# Designing a minibinder against a Planctomycetota peroxiredoxin

The target is a thioredoxin-dependent peroxiredoxin from Planctomycetota, or possibly one domain of it: MIEPGEKAPAFSLKDQNGRLRRLSEFRGQLVVIYFYPEDDTPLCTTQACQFRDVTPELKKLGAVVLGISPQGVESKKAFAEKFELPFPVLADEKMTEKGPAVSVAYGAWGEKNMYGKIVRSMLRTTYLIGADGKVVRRWDRVKTPGHGEKVLGAVKAARD

The starting binder has 63 residues: GLLEELEEFIEELKKFPNDERADEKSILARMLKREYDRMPRKEFRKELKELKRQFRKDRRENQ

Co-folded model of the target and the binder:
């Protein structure tokens, strides 16, 4: 896991349009990165729609939203089109022994106990990254109710 | 058959799509479909039976 005050790990991932997006391209802006398990599931859709709904306010505050999950570009394209997502959703599709490379680097991939079965999967995690590329705040094992508004509030607080 | 039992359990998991455990249910459903294709049937049947027991116990305790 990356702690507040630490430099956020770099990445280069394709978005829903097949374009490479890098964390470094957003220097000077606040960056919200949220890690979610799978495109187009009920909770992941709810979370994406929450961020969609607050994107206009986030943009006015100098903040961008990036969603990250392991599914590939075609899945991202379908997901973003279906729910009219106005922010990049990035494909963390390079699978390592430990899991999806960027998700592992951010500590968003780990063990869950699912009715007695231990499974390694995405841990729903949100980071707020400052204009200097350092972590401002982290939300672990995020519960989706009200999460978009919580993040919006944190962005407001971080902006001066 | 076993496939039908699997499909019925997956439908049971889907009943609560806005539950905070919906991610776990979706991940579990996907994993079970994959294991059905790859695991020996006796082993899969045993695992499915235990998962169904634990899920239904958890649901009763969290009513």
């Amino acid at each position: 896991m990356i702690e507040p005050g630490e430099k956020a790990p770099a990445f280069s991932l394709k978005d829903q349009n097949g374009r490479l997006r890098r964390l470094s391209e957003f220097r000077g802006q606040l960056v919200v990165i949220y890690f979610y398990p799978e495109d187009d599931t009920p909770l992941c859709t709810t979370q994406a729609c929450q961020f969609r709904d607050v994107t206009p306010e986030l943009k006015k505050l100098g903040a961008v939203v990036l969603g990250i999950s392991p599914q590939g570009v075609e899945s991202k394209k379908a997901f973003a089109e279906k729910f009219e997502l106005p922010f990049p959703v990035l494909a963390d599709e390079k699978m390592t022994e430990k899991g999806p490379a960027v998700s592992v680097a951010y500590g968003a991939w780990g063990e869950k106990n699912m009715y007695g079965k231990i499974v390694r999967s995405m841990l729903r995690t949100t980071y707020l990254i400052g204009a200097d590329g350092k972590v401002v705040r982290r939300w672990d094992r995020v519960k989706t109710p009200g999460h978009g508004e919580k993040v919006l509030g944190a962005v407001k607080a971080a902006r001066d | 058959g076993l496939l039908e039992e699997l499909e019925e359990f997956i439908e049971e998991l889907k009943k609560f799509p806005n539950d905070e455990r919906a991610d776990e249910k979706s991940i579990l459903a996907r994993m079970l479909k994959r294991e059905y294709d790859r695991m020996p049937r006796k082993e899969f049947r045993k695992e499915l039976k235990e998962l169904k027991r634990q899920f239904r116990k958890d649901r009763r305790e969290n009513q």

The site includes the target's stretch from P37 to T46, which runs from a loop into a helix, and its segment from N113 to S121, where Y115 sits in a loop between strands. Target K82, R124 and K143 also belong to it. The binder faces this surface mainly with helices 2 and 3.

Every structure here, and every gain, loss or tie, is a computed estimate rather than a measurement. Each round makes replacements in the parent, the best binder so far, and compares the result with it.

## Round 1

What do E20Y, I27K and F55Y do together? In binder helix 2, E20 rests on target K143 and hydrogen-bonds to T144, while I27 lies against target M114 and S121. F55, in helix 3, contacts target Y115.

Computed binding goes down sharply, and the model cannot place the variant reliably. Putting a charged lysine against methionine may be costly, but the three effects cannot be separated.

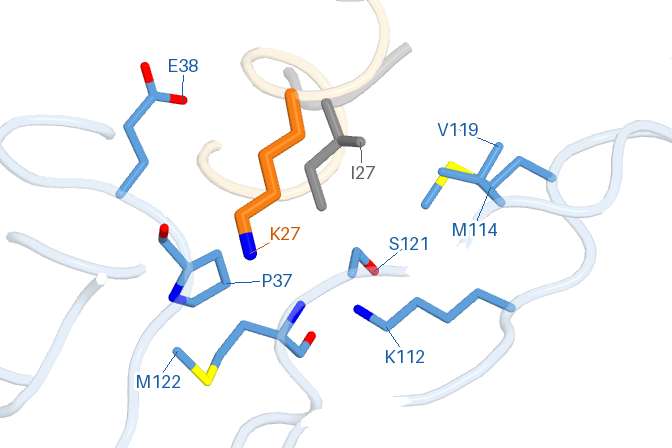
I27K, overlaid on the parent's pose near target M114 and S121, with the old side chain gray, the new one orange and target residues blue. The close-ups each come from a single predicted structure, whose polar contacts are dashed; the text goes by what most predictions agree on, which may be fewer bonds.

## Round 2

How does the binder respond to E20K, K25L and S26E, all in helix 2? E20 meets target K143 and T144, K25 grazes target Y115, and S26 hydrogen-bonds to target E38.

Predicted affinity is lower, and the binding geometry becomes uncertain. Charge repulsion is a plausible cause, since the parent's pose would put K20 near target K143 and E26 near target E38.

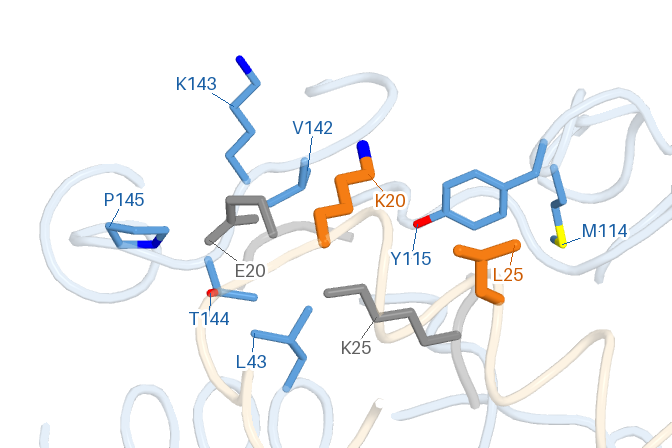
E20K and K25L, overlaid on the parent's pose near target L43, Y115 and K143.

## Round 3

What follows from L28H, L51H and D58E? L28 in helix 2 and both L51 and D58 in helix 3 lie against target Y115.

The variant underperforms badly in silico and has no dependable pose. Two polar histidines may make a poorer pocket for the tyrosine than the leucines do, though the longer acid at 58 could also contribute.

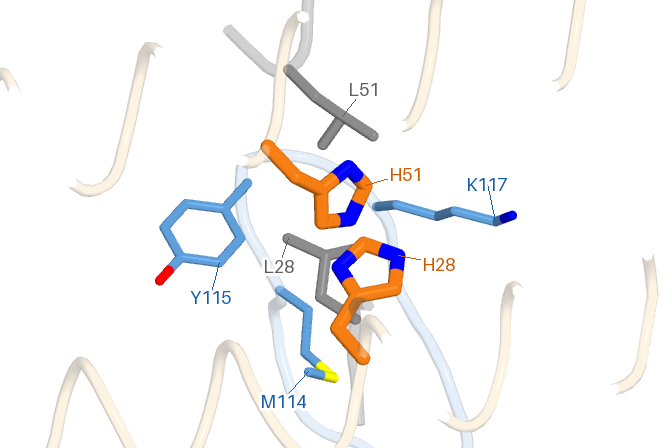
L28H and L51H, with target M114, Y115 and K117.

## Round 4

What is the effect of P17V with L28Q? P17, in the loop before helix 2, sits on target P42, and L28 touches target Y115.

The pair is predicted to weaken binding, and leaves the binder's placement in doubt. Valine may loosen the loop, or glutamine may be too polar beside the aromatic ring. The starting design remains the parent.

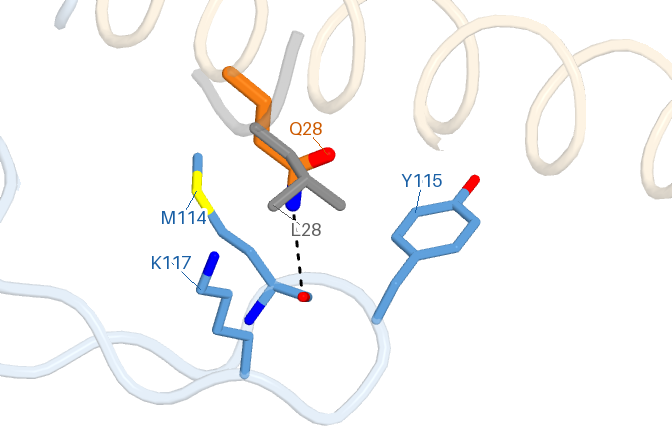
L28Q, with target M114, Y115 and K117.

## Round 5

How do K25L, S26A and Q54H fare? K25 only brushes target Y115, S26 hydrogen-bonds to target E38, and Q54 in helix 3 leans on target Y115.

Computed binding goes up, and this variant becomes the parent. L25 and H54 both pack against target Y115, and A26 meets target T41. The binder shifts, giving up some contacts, including E20's hydrogen bond to target T144. Its K14 now forms a salt bridge with target D40, although it also nears the positive target K82.

A snugger enclosure of the tyrosine may help, but no single replacement can take the credit. K25L also appears in round 2, so its companions seem to matter.

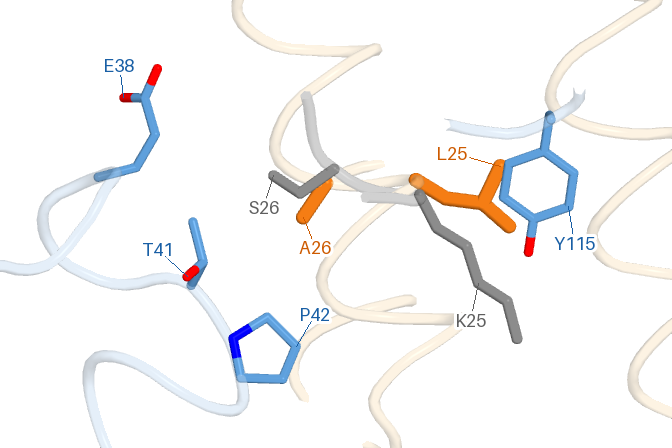
S26A and K25L, with target E38, T41, P42 and Y115.

## Round 6

What happens with K14L, R21K and L25F? K14, in helix 1, pairs with target D40. R21, in helix 2, packs against target Y115 and hydrogen-bonds to it, including through the backbone. L25 touches the same ring.

Predicted affinity is much lower. L14 reaches target P42 and F25 stays on target Y115, but K21 makes no lasting contact, and binder A26 and I27 slip off target T41 and M114. Losing polar anchors on both sides of the site probably outweighs the new packing.

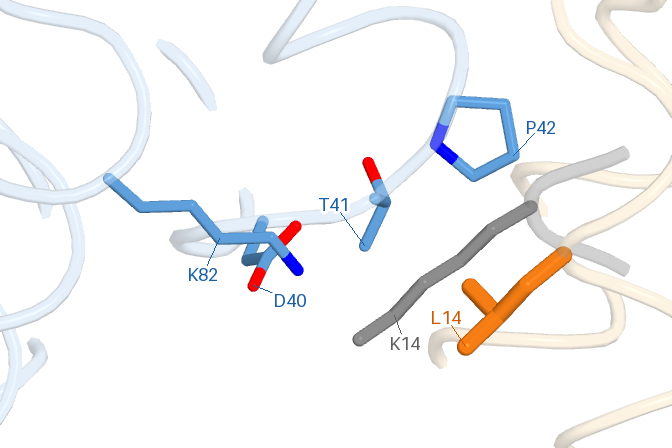
K14L, with target D40, P42 and K82.

## Round 7

What about R21Q, I27L and D58P? R21 and D58 both pack against target Y115 and hydrogen-bond to it, while I27 lies against target P37, E38 and M114.

Computed binding falls steeply, with no clear docking arrangement. Proline may distort helix 3 and cannot supply aspartate's side-chain hydrogen bond, but the other two replacements may share the blame.

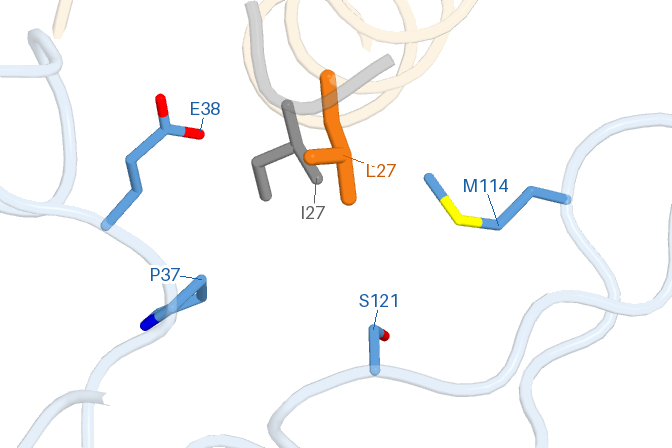
I27L, with target P37, E38, M114 and S121.

## Round 8

Where do R21M and R30N lead? R21 grips target Y115. R30, further along helix 2, lies on target E38 and hydrogen-bonds to the backbone of target D39 and D40.

The variant outperforms the parent in silico and takes its place. M21 keeps the packing and backbone hydrogen bond to target Y115, and N30 still touches target E38. Binder L28 gains contact with the tyrosine, while D58 loses its hydrogen bond to it and E20 loses a salt bridge to target K143. With several polar interactions gone, the contacts do not readily explain the gain.

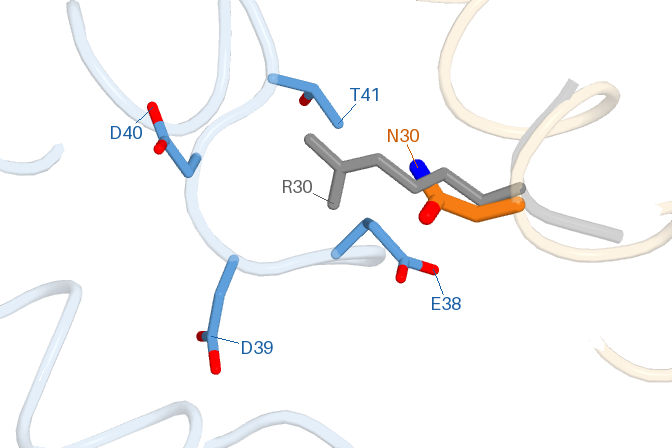
R30N, with target E38, D39, D40 and T41.

## Round 9

What does K14G do alone? K14 rests on target D40 and forms a salt bridge with it, close to target K82.

It is predicted to weaken binding greatly. G14 merely skims target P42, and a new backbone hydrogen bond from binder P17 to target T46 does not compensate. The lost salt bridge is the likely cause, though glycine may also destabilize helix 1.

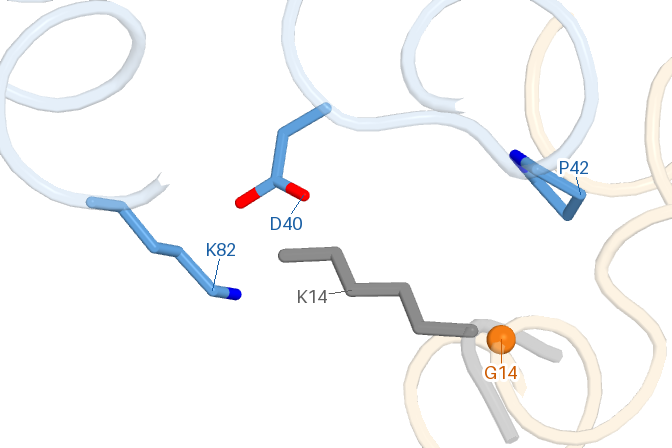
K14G, with target D40, P42 and K82.

## Round 10

How does N18F combine with A22S? N18, in the binder's loop, hydrogen-bonds to target T46. A22, in helix 2, lightly touches target P42.

Predicted affinity is far lower. Neither new residue holds a contact with the target, and binder D23 comes away from target P42, although D58 regains its hydrogen bond to target Y115. The pair may disturb how the loop and the start of helix 2 sit against the target's helix.

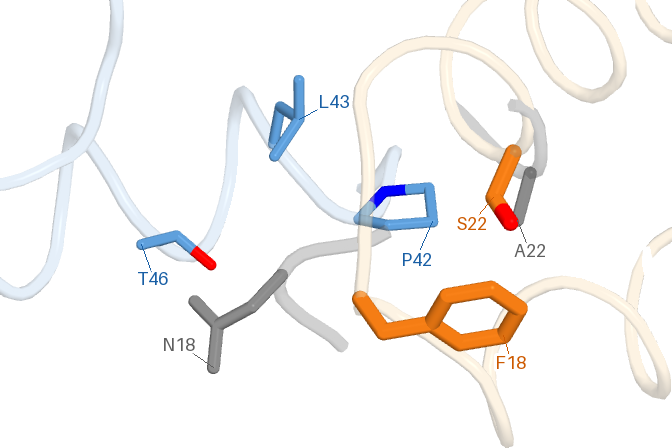
N18F and A22S, with target P42, L43 and T46.

## Round 11

What changes with L28F? L28 lies against target M114 and Y115.

Computed binding goes down. F28 keeps target M114 but reaches toward K117 and V119 instead of Y115. Touching more of the target brings no benefit here, perhaps because the rigid ring fits this space less well than leucine.

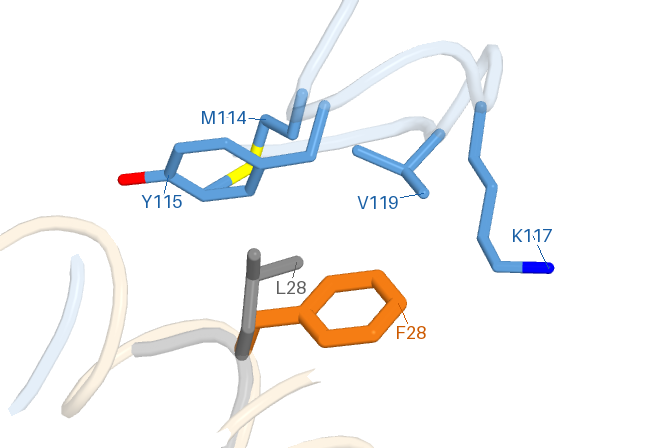
L28F, with target M114, Y115, K117 and V119.

## Round 12

What comes of E24L and E47L? E24, in helix 2, has only glancing contact with target M114 and Y115. E47, in helix 3, forms a salt bridge with target K117.

The variant underperforms by a wide margin in silico. L24 packs against both target M114 and Y115, L47 has no stable partner, and binder M21 loses its backbone hydrogen bond to the tyrosine. L24 may nudge the target's loop out of position, but neither replacement is tested alone.

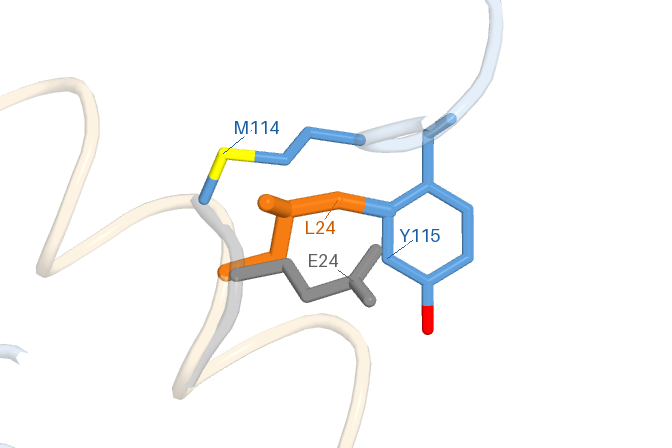
E24L, with target M114 and Y115.

## Round 13

What if K14E reverses a charge in helix 1? K14 sits between an opposite charge, target D40, and a like one, target K82.

Computed binding drops heavily. E14 bridges to target K82 but now faces the negative D40, and the hydrogen bond to target T46 passes from binder N18 to the P17 backbone. Together with round 9, this suggests that pairing with target D40 is what counts, and that K82 is no substitute.

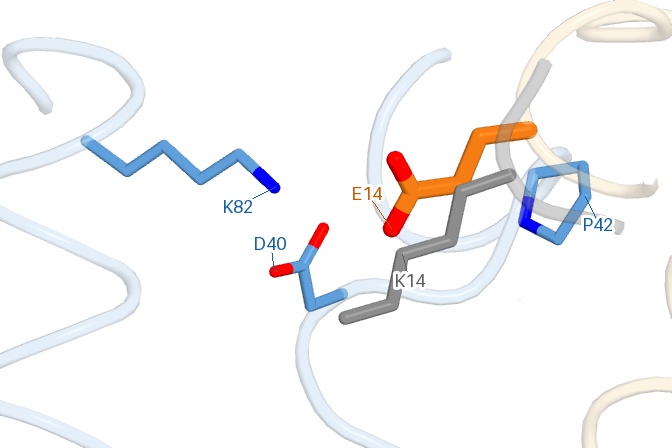
K14E, with target D40, P42 and K82.

## Round 14

What does M21R, a return to the starting residue, do? M21 packs against target Y115 and makes a backbone hydrogen bond to it.

It is predicted to strengthen binding, and the variant becomes the parent. R21 keeps those contacts and adds side-chain hydrogen bonding, a likely source of the gain. The links from binder E20 to target K143 and from D58 to target Y115 return. L28 leaves the tyrosine, and P17 takes over from N18 at target T46.

This design differs from the round 5 parent only by R30N, so that replacement appears to account for the gain in round 8.

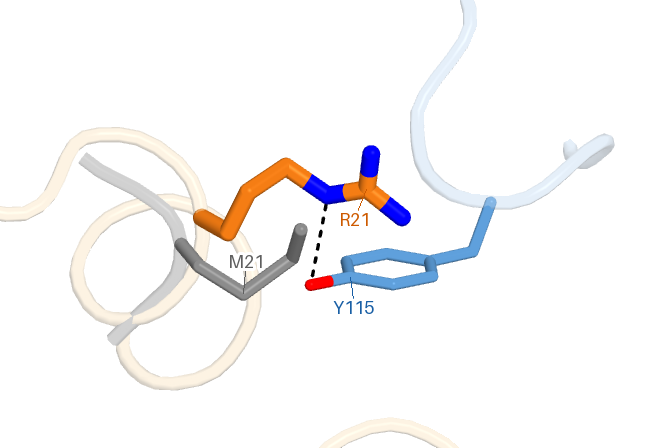
M21R, with target Y115.

## Round 15

How do A26L, E47M and D58E play out? A26 sits on target T41, E47 pairs with target K117, and D58 touches and hydrogen-bonds to target Y115.

Predicted affinity is much lower, and the model finds no convincing placement. Leucine may be too bulky against target T41, and glutamate may overshoot the tyrosine. D58E is also part of round 3, but is never tried alone.

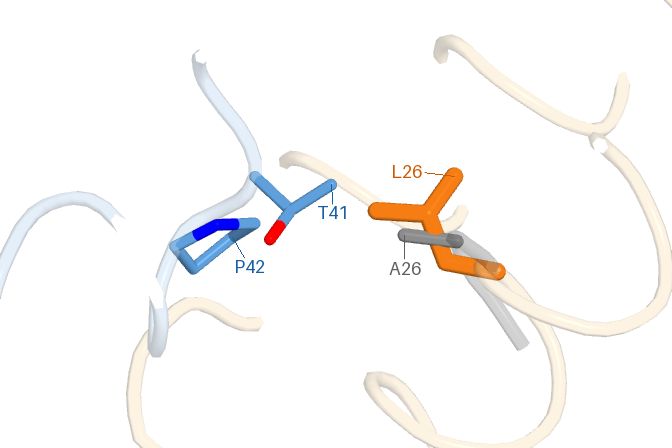
A26L, with target T41 and P42.

## Round 16

What difference does H54E make? H54, in helix 3, lies against target Y115.

The variant underperforms in silico. E54 still touches the tyrosine, and binder L28 and M31 gain contacts with target Y115 and V119 respectively. The contacts offer no clear explanation, though histidine's flat ring may suit an aromatic neighbor better than a carboxylate does.

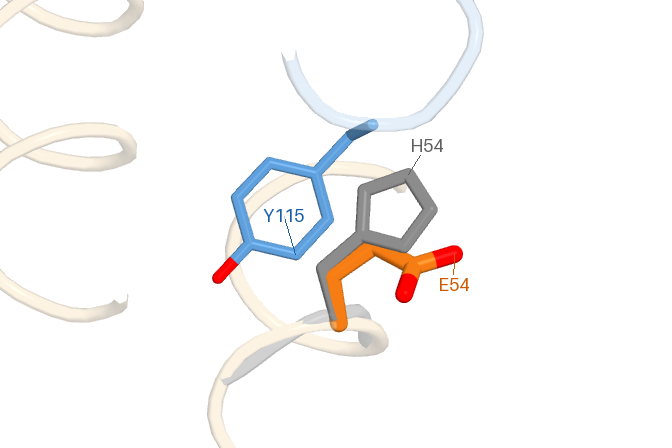
H54E, with target Y115.

## Round 17

What results from K14Y, R21F and A26S? K14 pairs with target D40, R21 holds target Y115, and A26 meets target T41.

Computed binding goes down a long way, and the pose cannot be trusted. The aromatic residues can supply neither lysine's salt bridge nor arginine's side-chain hydrogen bonding, which fits the single replacements at 14 and 21. The part played by A26S is unknown.

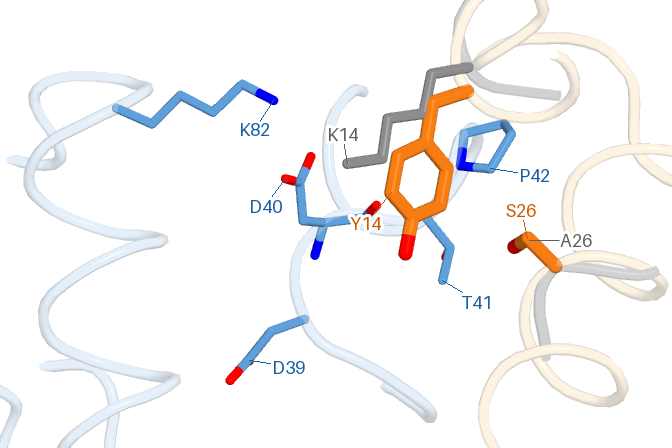
K14Y and A26S, overlaid on the parent's pose near target D40, T41, P42 and K82.

## Round 18

How does the binder take P17L, L25E and E47D? P17 makes a backbone hydrogen bond to target T46, L25 packs against target Y115, and E47 pairs with target K117.

The set is predicted to weaken binding severely. E25 hydrogen-bonds to the tyrosine, but L17 loses touch with the target and D47 scarcely reaches target K117. The binder moves, gaining contacts through N30 and M31 while K14 separates from target D40. That broken salt bridge may explain much of the loss.

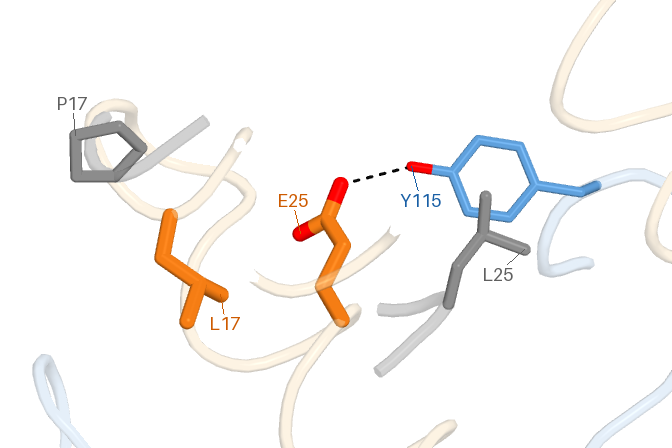
P17L and L25E, with target Y115 and the parent overlaid on the new pose.

## Round 19

What does the charge reversal E47K do? E47 forms a salt bridge with target K117.

Predicted affinity is about the same, and the parent is kept. K47 sits near the like charge of target K117, while binder L28 and M31 pick up contacts with target Y115 and V119. Either the salt bridge contributes little or the new packing offsets its loss. This hints that the drops in rounds 12, 15 and 18 owe more to their other replacements.

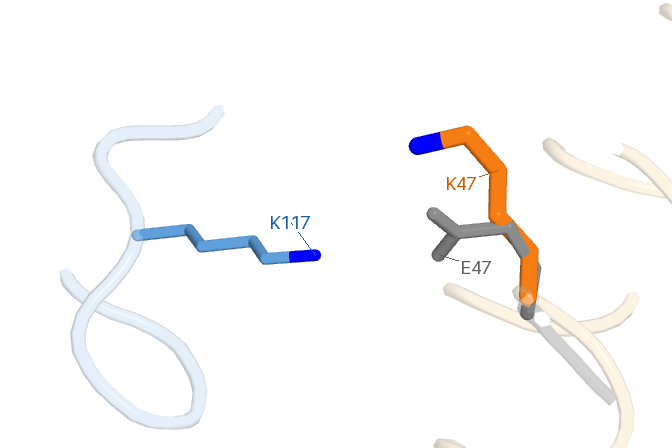
E47K, with target K117.

## What does this target want from a binder?

The best design comes from round 14 and carries K25L, S26A, R30N and Q54H. Its predicted affinity is far higher than the starting binder's, and its interface is modelled with confidence.

Its sequence is: GLLEELEEFIEELKKFPNDERADELAILANMLKREYDRMPRKEFRKELKELKRHFRKDRRENQ

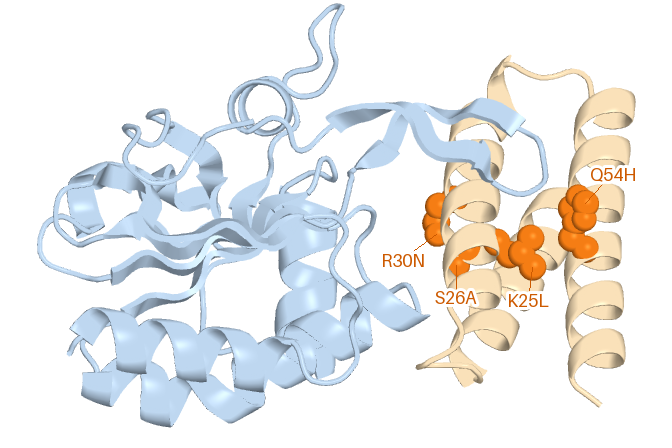
The final complex, with the target pale blue, the binder pale orange and side chains that differ from the start as orange spheres.

The predictions favor surrounding target Y115 with both packing and hydrogen bonds, supplied here by binder R21, L25, H54 and D58. Single replacements support arginine over methionine at 21 and histidine over glutamate at 54. Beside target M114, they favor leucine over phenylalanine at 28.

Across the site, they favor lysine at binder position 14 to pair with target D40, and asparagine over arginine at 30 beside target E38. The model also places a small A26 on target T41 and I27 against target P37 and M114. Binder E20, D23 and R34 form salt bridges with target K143, R124 and E38 respectively. None of these five positions is tested alone.

The clearest things to avoid are removing or reversing the charge at 14, an aromatic ring at 28 and an acid at 54. Polar residues at 28, bulk at 26, and changes to the loop at 17 and 18 look unfavorable too, though only in combinations. Position 47 tolerates a charge reversal, a reminder that salt bridges in a model differ widely in their predicted worth.